# Fitting an antibody to an acidic loop and its neighbouring strands

This site on a DUF3237 family protein from Bacillales poses a mixed chemical problem. An acidic loop lies beside strands bearing hydrophobic and charged side chains, so an antibody Fv must cover greasy surface without stranding charges.

Target: MPKLLYKISGRFVKIDEIGNIPGGERKNFHFMGDCEGEQLKGTLRGVDYALTKDGTVHIHIHELFTTDQGEKITIERNGHSLPSEDPDMILLEGTGRAGTGSSRLAWLNEVPIVWKAWINRKDVHFSAEVYHS

Starting design: VH: QVQLVQSGAEVKKPGASVKVSCKASGYTSTIRFIHWVRQAPGQGLEWMGRILVISGEAKYAPRLQDRVTMTRDTSTSTVYMELSSLRSEDTAVYYCASFQVRRDYWGQGTTVTVSS VL: DVVMTQSPLSLPVTLGQPASISCKSSQSLLRSNGINYLNWFQQRPGQSPRRLIYQASNRDPGVPDRFSGSGSGTDFTLKISRVEAEDVGVYYCLQLAHFPRLFGQGTRLEIK

A model of the two together, with the target as the first chain:
């Protein structure tokens, strides 16, 4: 069973509407969030370089997690939208990797992650859960 | 591939509460939402609400909102629907359902009878 | 609130003949992603409901091809090209485009 590393309570702060490009429709979603976890508590900010093709949103996130102790973790996540019977809900899942120079958190460099997220289209807020796979 | 099994029939008096369980088995990781739907004798289907399994967030039909609560227990793959302040018009068969892309899954139904 | 209206409410049909059931909504069920959030269900006597059609026109696996769904926006139709004895039951449309989700009143199909 995957172990929960942290939860994200986030919000979108800016959207770059790129439009149609080869491969789909591009939007860049800039976001910030608060993270809560046993060993990983702090804030994050990042950008989702989202590409929508054939009704599926393909997720590519680069984010910076700053712990309450000031440690910095780079995180790269990839994912996709899931079919949803609820047109107001976007359900996402994917994988990722973290990187840090912190000696206390060096174990993160060895850990593949999986994640799930959910967003109400009518809200600027999102929630996510990130797991040690 | 998925099976939904509900708790057994219940007889209640007006003013009481009922809590119906819906246990999922099989390939339960594909379940995103569980809906609750009821059917009074000789009547059509009434949508009661749904719960997003990953978060436990529920949304309820407005006319039931003050009396219905939906919860989940992820350790047992079970969702619950509790209806309070029961009235005779709450007598119905209560169904849980999952509407997935390739097919739907329904529980067998739970008969709740409210009589004085 | 969206109003869902099915017609007819009672549909006696001769075996082997076509049947058609209408479902109309007071608001469009077509969302900006191009999808109509309208499903069709069958409930045979004494059984739980079973989905036949999702997103207005997509047949679930295992559903006979004599069942078809069509329509968009506010007007939707379920058709049975040749009614069989096993098709007896009540048919419901369900909209999932708006909150709250709502079923139509049901159409009772019977063999005359």
């Amino acid at each position: 069973m995957p172990k929960l590393l942290y939860k994200i309570s986030g919000r979108f702060v800016k959207i770059d509407e790129i439009g149609n490009i080869p491969g789909g429709e591009r939007k860049n979603f800039h976001f910030m969030g608060d993270c809560e976890g046993e060993q990983l508590k702090g804030t994050l900010r990042g950008v989702d370089y989202a590409l929508t093709k054939d009704g599926t949103v393909h997720i590519h996130i680069h984010e910076l997690f700053t712990t309450d102790q000031g440690e910095k973790i780079t995180i790269e996540r990839n994912g996709h939208s899931l079919p949803s019977e609820d047109p107001d809900m976007i359900l996402l899942e994917g994988t990722g990797r973290a990187g840090t120079g912190s000696s206390r958190l060096a174990w993160l460099n060895e850990v593949p992650i999986v994640w799930k997220a959910w967003i109400n289209r009518k809200d600027v807020h999102f929630s996510a859960e990130v797991y040690h796979s | 591939q998925v099976q939904l099994v509900q708790s057994g029939a219940e007889v209640k008096k007006p003013g009481a509460s009922v809590k119906v369980s819906c246990k999922a088995s099989g390939y339960t990781s594909t379940i995103r939402f569980i809906h609750w739907v009821r059917q009074a004798p000789g009547q059509g289907l009434e949508w009661m609400g749904r719960i997003l399994v990953i978060s436990g967030e529920a949304k309820y039909a407005p006319r039931l909102q003050d009396r219905v609560t939906m919860t989940r227990d992820t350790s047992t793959s079970t969702v619950y629907m509790e209806l309070s302040s029961l009235r005779s018009e709450d007598t119905a068969v209560y169904y849980c359902a999952s509407f997935q892309v390739r097919r739907d899954y329904w529980g067998q139904g739970t008969t709740v009878t409210v009589s004085s | 609130d969206v109003v869902m209206t099915q017609s007819p409410l009672s549909l006696p049909v001769t075996l082997g003949q076509p049947a058609s059931i209408s479902c109309k909504s007071s608001q469009s069920l077509l969302r900006s992603n191009g999808i109509n959030y309208l499903n069709w269900f069958q409930q045979r006597p004494g059984q739980s409901p079973r989905r036949l059609i999702y997103q207005a026109s997509n047949r679930d696996p295992g559903v006979p091809d004599r069942f078809s769904g069509s329509g968009s926006g506010t007007d939707f139709t379920l058709k049975i090209s040749r009614v069989e004895a096993e098709d007896v039951g009540v048919y419901y449309c369900l909209q999932l485009a708006h909150f709250p989700r709502l079923f139509g009143q049901g159409t009772r199909l019977e063999i005359k």

All structures and binding outcomes here are computed, not measured. Numbering is sequential along each chain. Antibody residues are marked VH or VL, and unmarked residues are the target's. Each design is compared with the working design, the best so far.

## Serine in place of VH Leu52, tryptophan in place of VL Tyr37

Q: VH Leu52 packs against Trp118, and VL Tyr37 against Pro87. How does predicted binding respond?

A: It is greatly impaired. The tryptophan touches Glu85, Asp86 and Pro87, but the serine holds nothing. The pose shifts and VH His35 loses its hydrogen bond to Glu85. Lost hydrophobic cover or added bulk could be responsible.

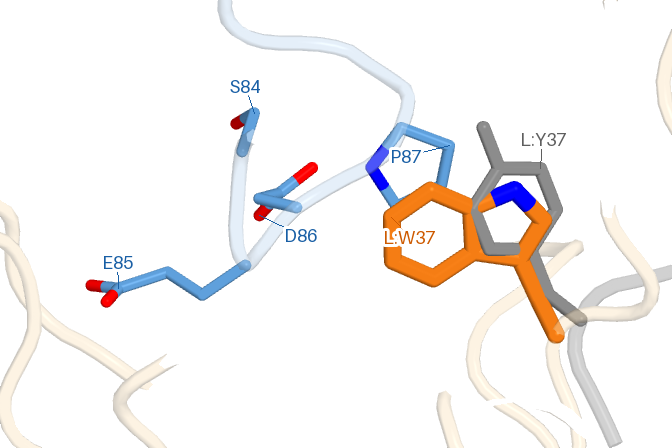
Tryptophan in place of VL Tyr37 beside Glu85, Asp86 and Pro87, with the old side chain gray, the new orange and the target blue. Throughout, dashed lines are the polar contacts of just the one model drawn; the description keeps to bonds found in a majority of the models.

## Tyrosine in place of VL Ala97

Q: The alanine grazes Pro87. Is this substitution predicted to harm or help?

A: Harm, apparently. Tyrosine packs against Pro87, but VL Arg31 loses its salt bridge to Asp88 and sits near the like-charged Arg121, probably outweighing the gain.

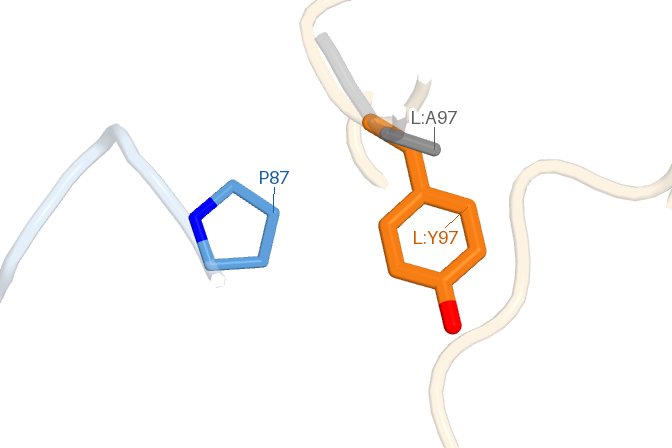
Tyrosine in place of VL Ala97, with Pro87.

## Proline in place of VH Val101, aspartate in place of VL Ser32

Q: The valine rests on Pro83, while the serine has no steady contact. Should I expect binding to change?

A: Yes, for the better in the prediction, and this becomes the working design. Proline keeps the Pro83 contact, and aspartate forms a salt bridge with Arg121. The charge pair plausibly helps, though neither substitution is tested alone.

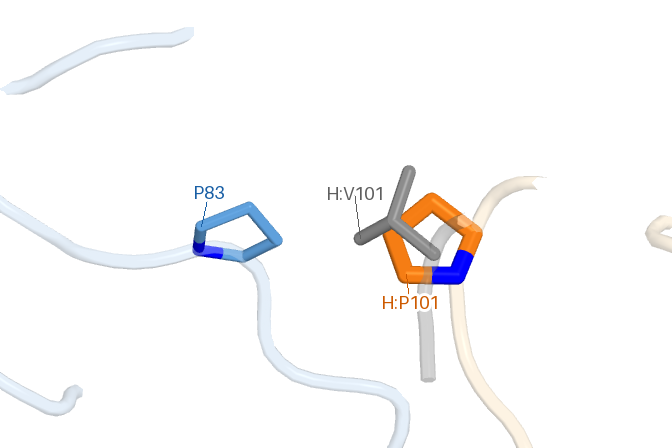
Proline in place of VH Val101, with Pro83.

## Asparagine in place of VH Thr30, histidine in place of VH Arg32

Q: The threonine makes no lasting contact, while the arginine lies against Leu82 and Leu91. What is the predicted outcome?

A: Improved binding, so both are carried forward. Histidine touches only Leu91, and asparagine has no steady partner. These contacts do not explain the gain.

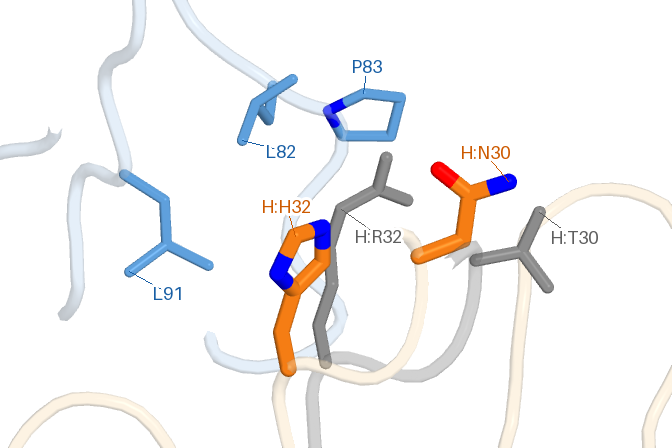
Asparagine and histidine in place of VH Thr30 and Arg32, with Leu82, Pro83 and Leu91.

## Proline in place of VH Ile54, arginine in place of VL Ala97

Q: The isoleucine packs against Lys116 and Trp118, and the alanine brushes Pro87. Is this pair harmful or helpful?

A: Very harmful, the prediction suggests. No reliable pose emerges, so contacts cannot be read. Proline might distort its loop, or arginine might crowd the interface.

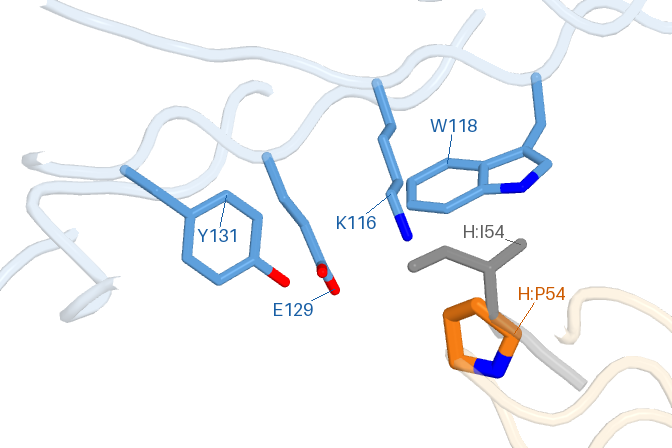
Proline in place of VH Ile54, with Lys116 and Trp118.

## Tyrosine in place of VH Ile54, lysine in place of VL Phe99

Q: The isoleucine contacts Lys116 and Trp118, while the phenylalanine has no steady partner. Should I expect binding to stay intact?

A: No, expect a large change for the worse. Tyrosine keeps both contacts and lysine gains none, leaving the loss unexplained.

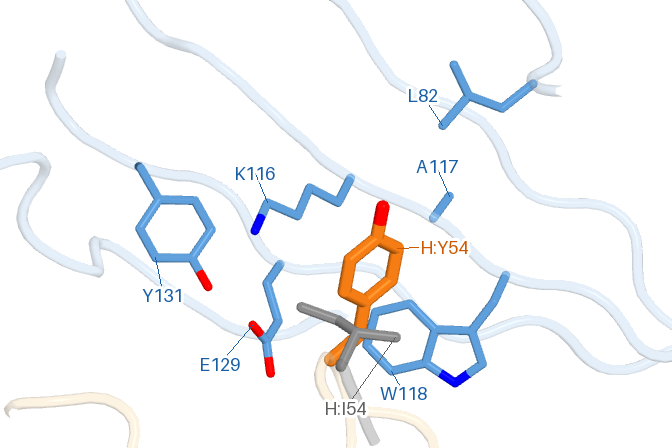
Tyrosine in place of VH Ile54, with Lys116, Trp118 and Glu129.

## Histidine in place of VH Arg50, tyrosine in place of VL Arg31

Q: VH Arg50 pairs with Asp86. VL Arg31 pairs with Asp88, packs on Pro87 and lies near Arg121. How does predicted binding fare?

A: It is impaired. Histidine hardly reaches Asp86, while tyrosine keeps Pro87 and hydrogen-bonds to Asp88. Giving up two salt bridges to the acidic loop is the likely cost.

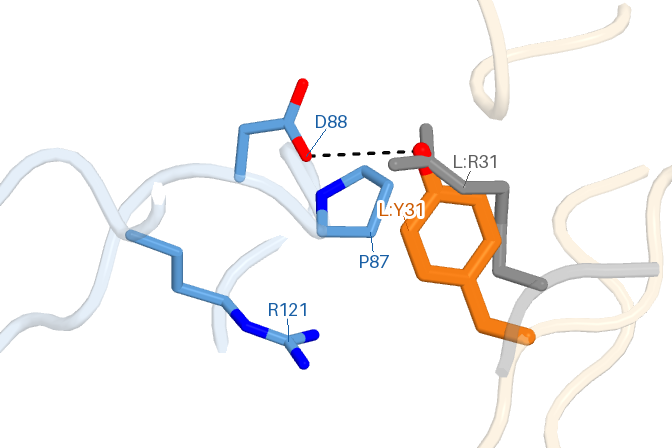
Tyrosine in place of VL Arg31, with Pro87, Asp88 and Arg121.

## Lysine in place of VL Arg31, arginine in place of VL Leu96

Q: VL Arg31 holds Pro87 and Asp88, and the leucine skims Glu85 and Pro87. Harmful or helpful?

A: Very harmful, as modelled. The new arginine packs on Glu85 and hydrogen-bonds to its backbone, but lysine holds nothing. Salt bridges from VL Asp32 to Arg121 and VL Arg101 to Asp86 also disappear. Placement seems to matter more than total positive charge.

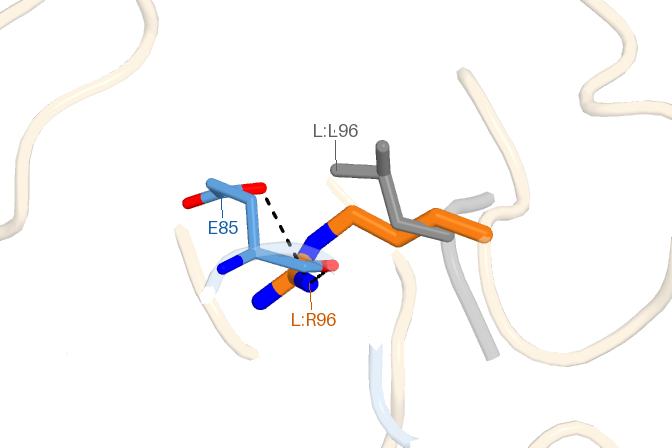
Arginine in place of VL Leu96, with Glu85.

## Asparagine in place of VH Ile31

Q: The isoleucine has no steady target contact. Should I expect binding to change?

A: Yes, predicted binding improves, and this becomes the working design. Asparagine packs against Leu82 and Leu91 and hydrogen-bonds to the backbone of Leu92 and Ala117. VH Asn30 now bonds to Lys116, VH Leu52 reaches Leu91 and VH Ile54 reaches Glu129, although VH His32 leaves Leu91. A small amide, able to donate and accept hydrogen bonds, probably suits the exposed strand backbone.

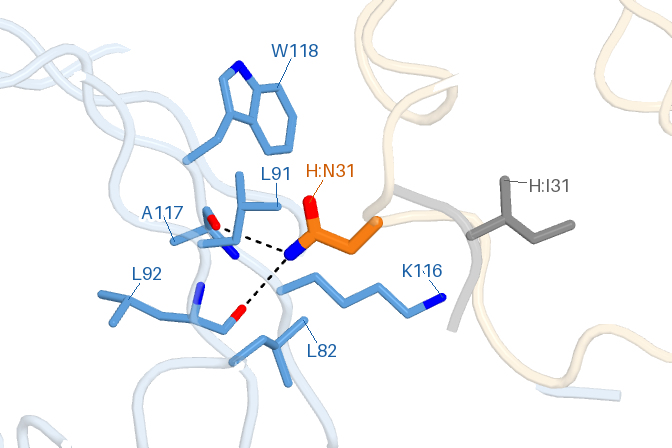
Asparagine in place of VH Ile31, with Leu82, Leu91, Leu92 and Ala117, the old binder overlaid on the new pose.

## Isoleucine in place of VH Leu52, glycine in place of VL Asp32

Q: The leucine spans Leu91 and Trp118, and the aspartate pairs with Arg121. What is the computed outcome?

A: Greatly impaired binding. Isoleucine touches Met89 instead, glycine forfeits the salt bridge, and VH Asn30 and Asn31 lose contacts. Altered branching and lost charge may both contribute.

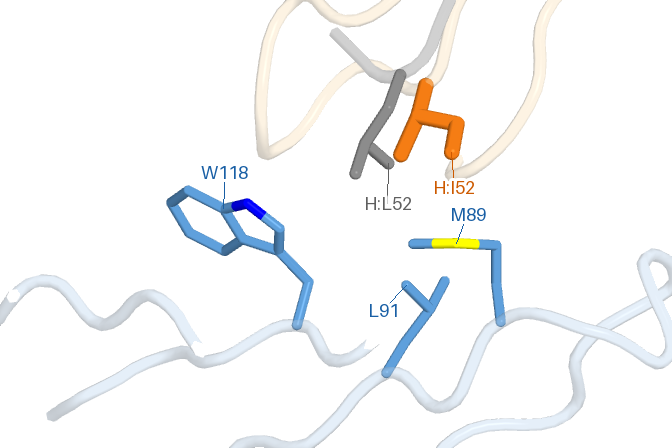
Isoleucine in place of VH Leu52, with Met89, Leu91 and Trp118.

## Alanine in place of VH Glu57, arginine in place of VL Tyr37

Q: The glutamate lacks a steady partner, while the tyrosine lies on Glu85 and Pro87. Do these substitutions harm or help?

A: They do great harm to predicted binding. Alanine makes no steady contact, and arginine trades the ring's packing for a hydrogen bond to the Ser84 backbone, probably a poor exchange.

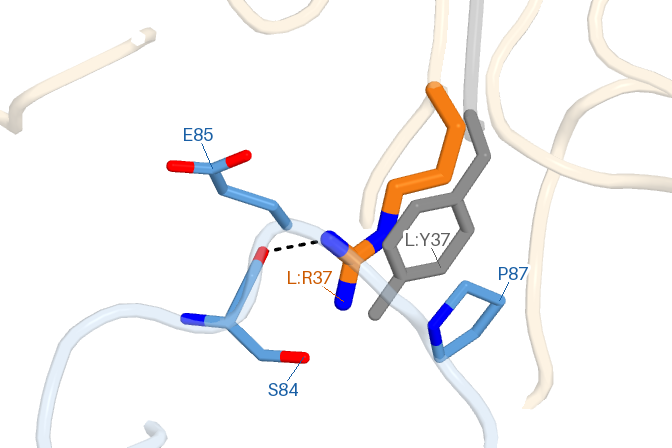
Arginine in place of VL Tyr37, with Ser84, Glu85 and Pro87.

## Serine in place of VH Leu52, threonine in place of VL Asp32

Q: The leucine covers Leu91 and Trp118, and the aspartate bridges to Arg121. Should I expect binding to stay intact?

A: No, expect it to be much worse. Neither replacement holds the target. The pose moves, gaining contacts along Leu82 to Ser84, but VH Asn30 and Asn31 lose their bonds to Lys116 and Leu92. Two anchors seem to go at once.

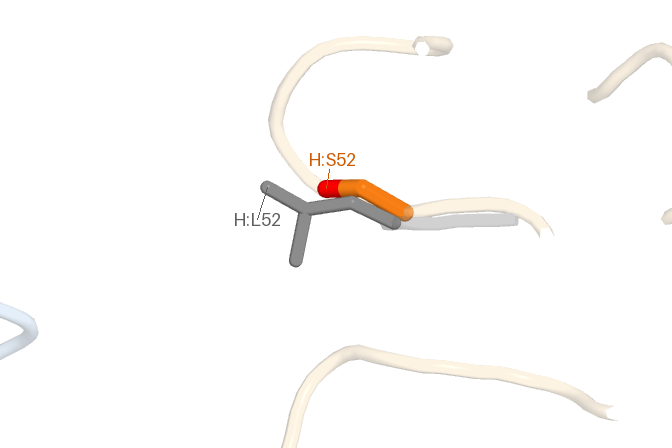
Serine in place of VH Leu52, the old binder overlaid on the new pose.

## Proline in place of VH Asn31

Q: The asparagine touches Leu82 and Leu91 and bonds to the Leu92 and Ala117 backbone. What happens to predicted binding?

A: It is greatly impaired. Proline keeps none of these contacts, and VH Asn30 releases Lys116. Proline cannot donate hydrogen bonds, which likely matters here.

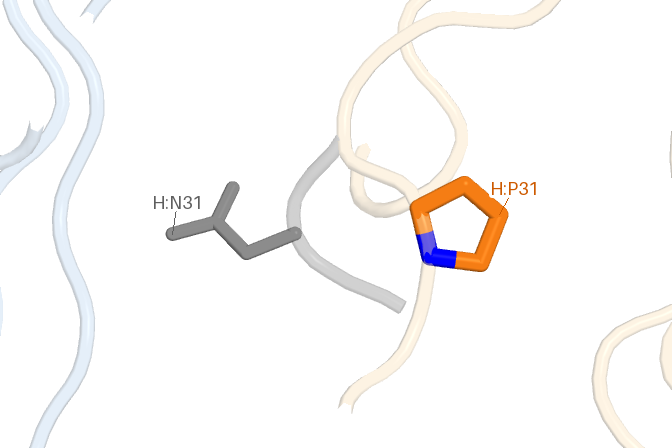
Proline in place of VH Asn31, the old binder overlaid on the new pose.

## Phenylalanine in place of VH Asn31, valine in place of VH Leu52

Q: The asparagine grips the strand backbone, and the leucine meets Leu91 and Trp118. Is this pair harmful or helpful?

A: Very harmful, by prediction. Phenylalanine finds no steady contact, valine touches Met89 instead, and neighbouring contacts rearrange. Hydrophobic bulk apparently cannot replace the amide, though valine may share the blame.

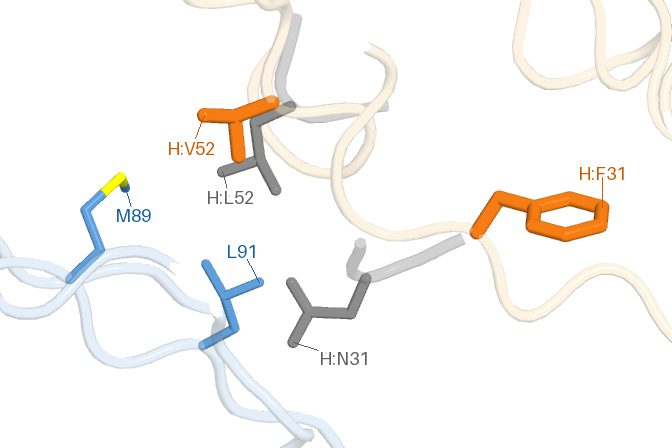
Phenylalanine and valine in place of VH Asn31 and Leu52, with Met89 and Leu91, the old binder overlaid on the new pose.

## Aspartate in place of VH Asn31, tryptophan in place of VL Ala97

Q: The asparagine bonds to Leu92 and Ala117, and the alanine just reaches Pro87. Should I expect binding to change?

A: Yes, greatly for the worse, with no dependable pose predicted. Aspartate swaps the amide's donor for a charge, and tryptophan adds bulk. Either could be the cause.

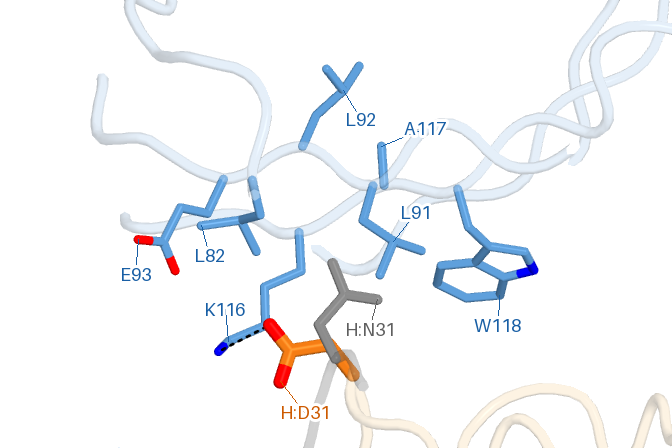
Aspartate in place of VH Asn31, with Leu91, Leu92 and Ala117.

## What this target wants

The best design carries VH Asn30, Asn31, His32 and Pro101, plus VL Asp32. Its modelled interface is confident, and its predicted binding is far better than the starting design's.

Final design: VH: QVQLVQSGAEVKKPGASVKVSCKASGYTSNNHFIHWVRQAPGQGLEWMGRILVISGEAKYAPRLQDRVTMTRDTSTSTVYMELSSLRSEDTAVYYCASFQPRRDYWGQGTTVTVSS VL: DVVMTQSPLSLPVTLGQPASISCKSSQSLLRDNGINYLNWFQQRPGQSPRRLIYQASNRDPGVPDRFSGSGSGTDFTLKISRVEAEDVGVYYCLQLAHFPRLFGQGTRLEIK

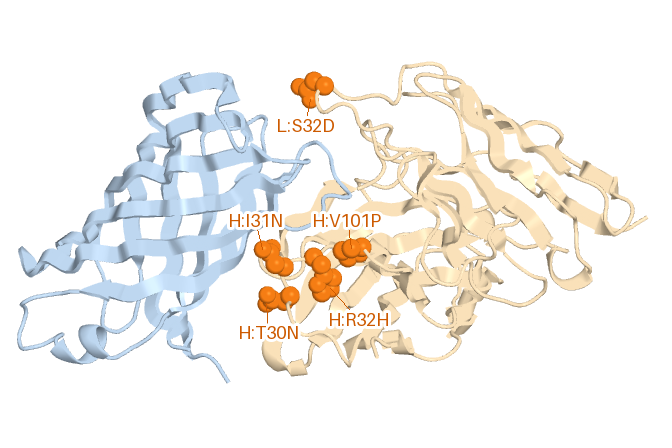
The final complex, with the target pale blue, the binder pale orange and substituted side chains as orange spheres.

On the strands, the predictions favor a small neutral amide at VH 31 for backbone hydrogen bonds, with VH Asn30 reaching Lys116. They favor hydrophobic VH Leu52 and Ile54 over Trp118.

Around the acidic loop, they favor arginines at VH 50, VL 31 and VL 101 for Asp86 and Asp88, and aspartate at VL 32 for Arg121. VH His35 bonds to Glu85, the rings of VH Phe33, VH Phe99 and VL Tyr37 pack against the loop, and VH Pro101 meets Pro83.

They disfavor large residues at VL 97, replacing VH Asn31 or Leu52, and trading salt bridges or ring packing for isolated hydrogen bonds. Most of this evidence comes from paired substitutions, so only VH 31 and VL 97 are tested alone.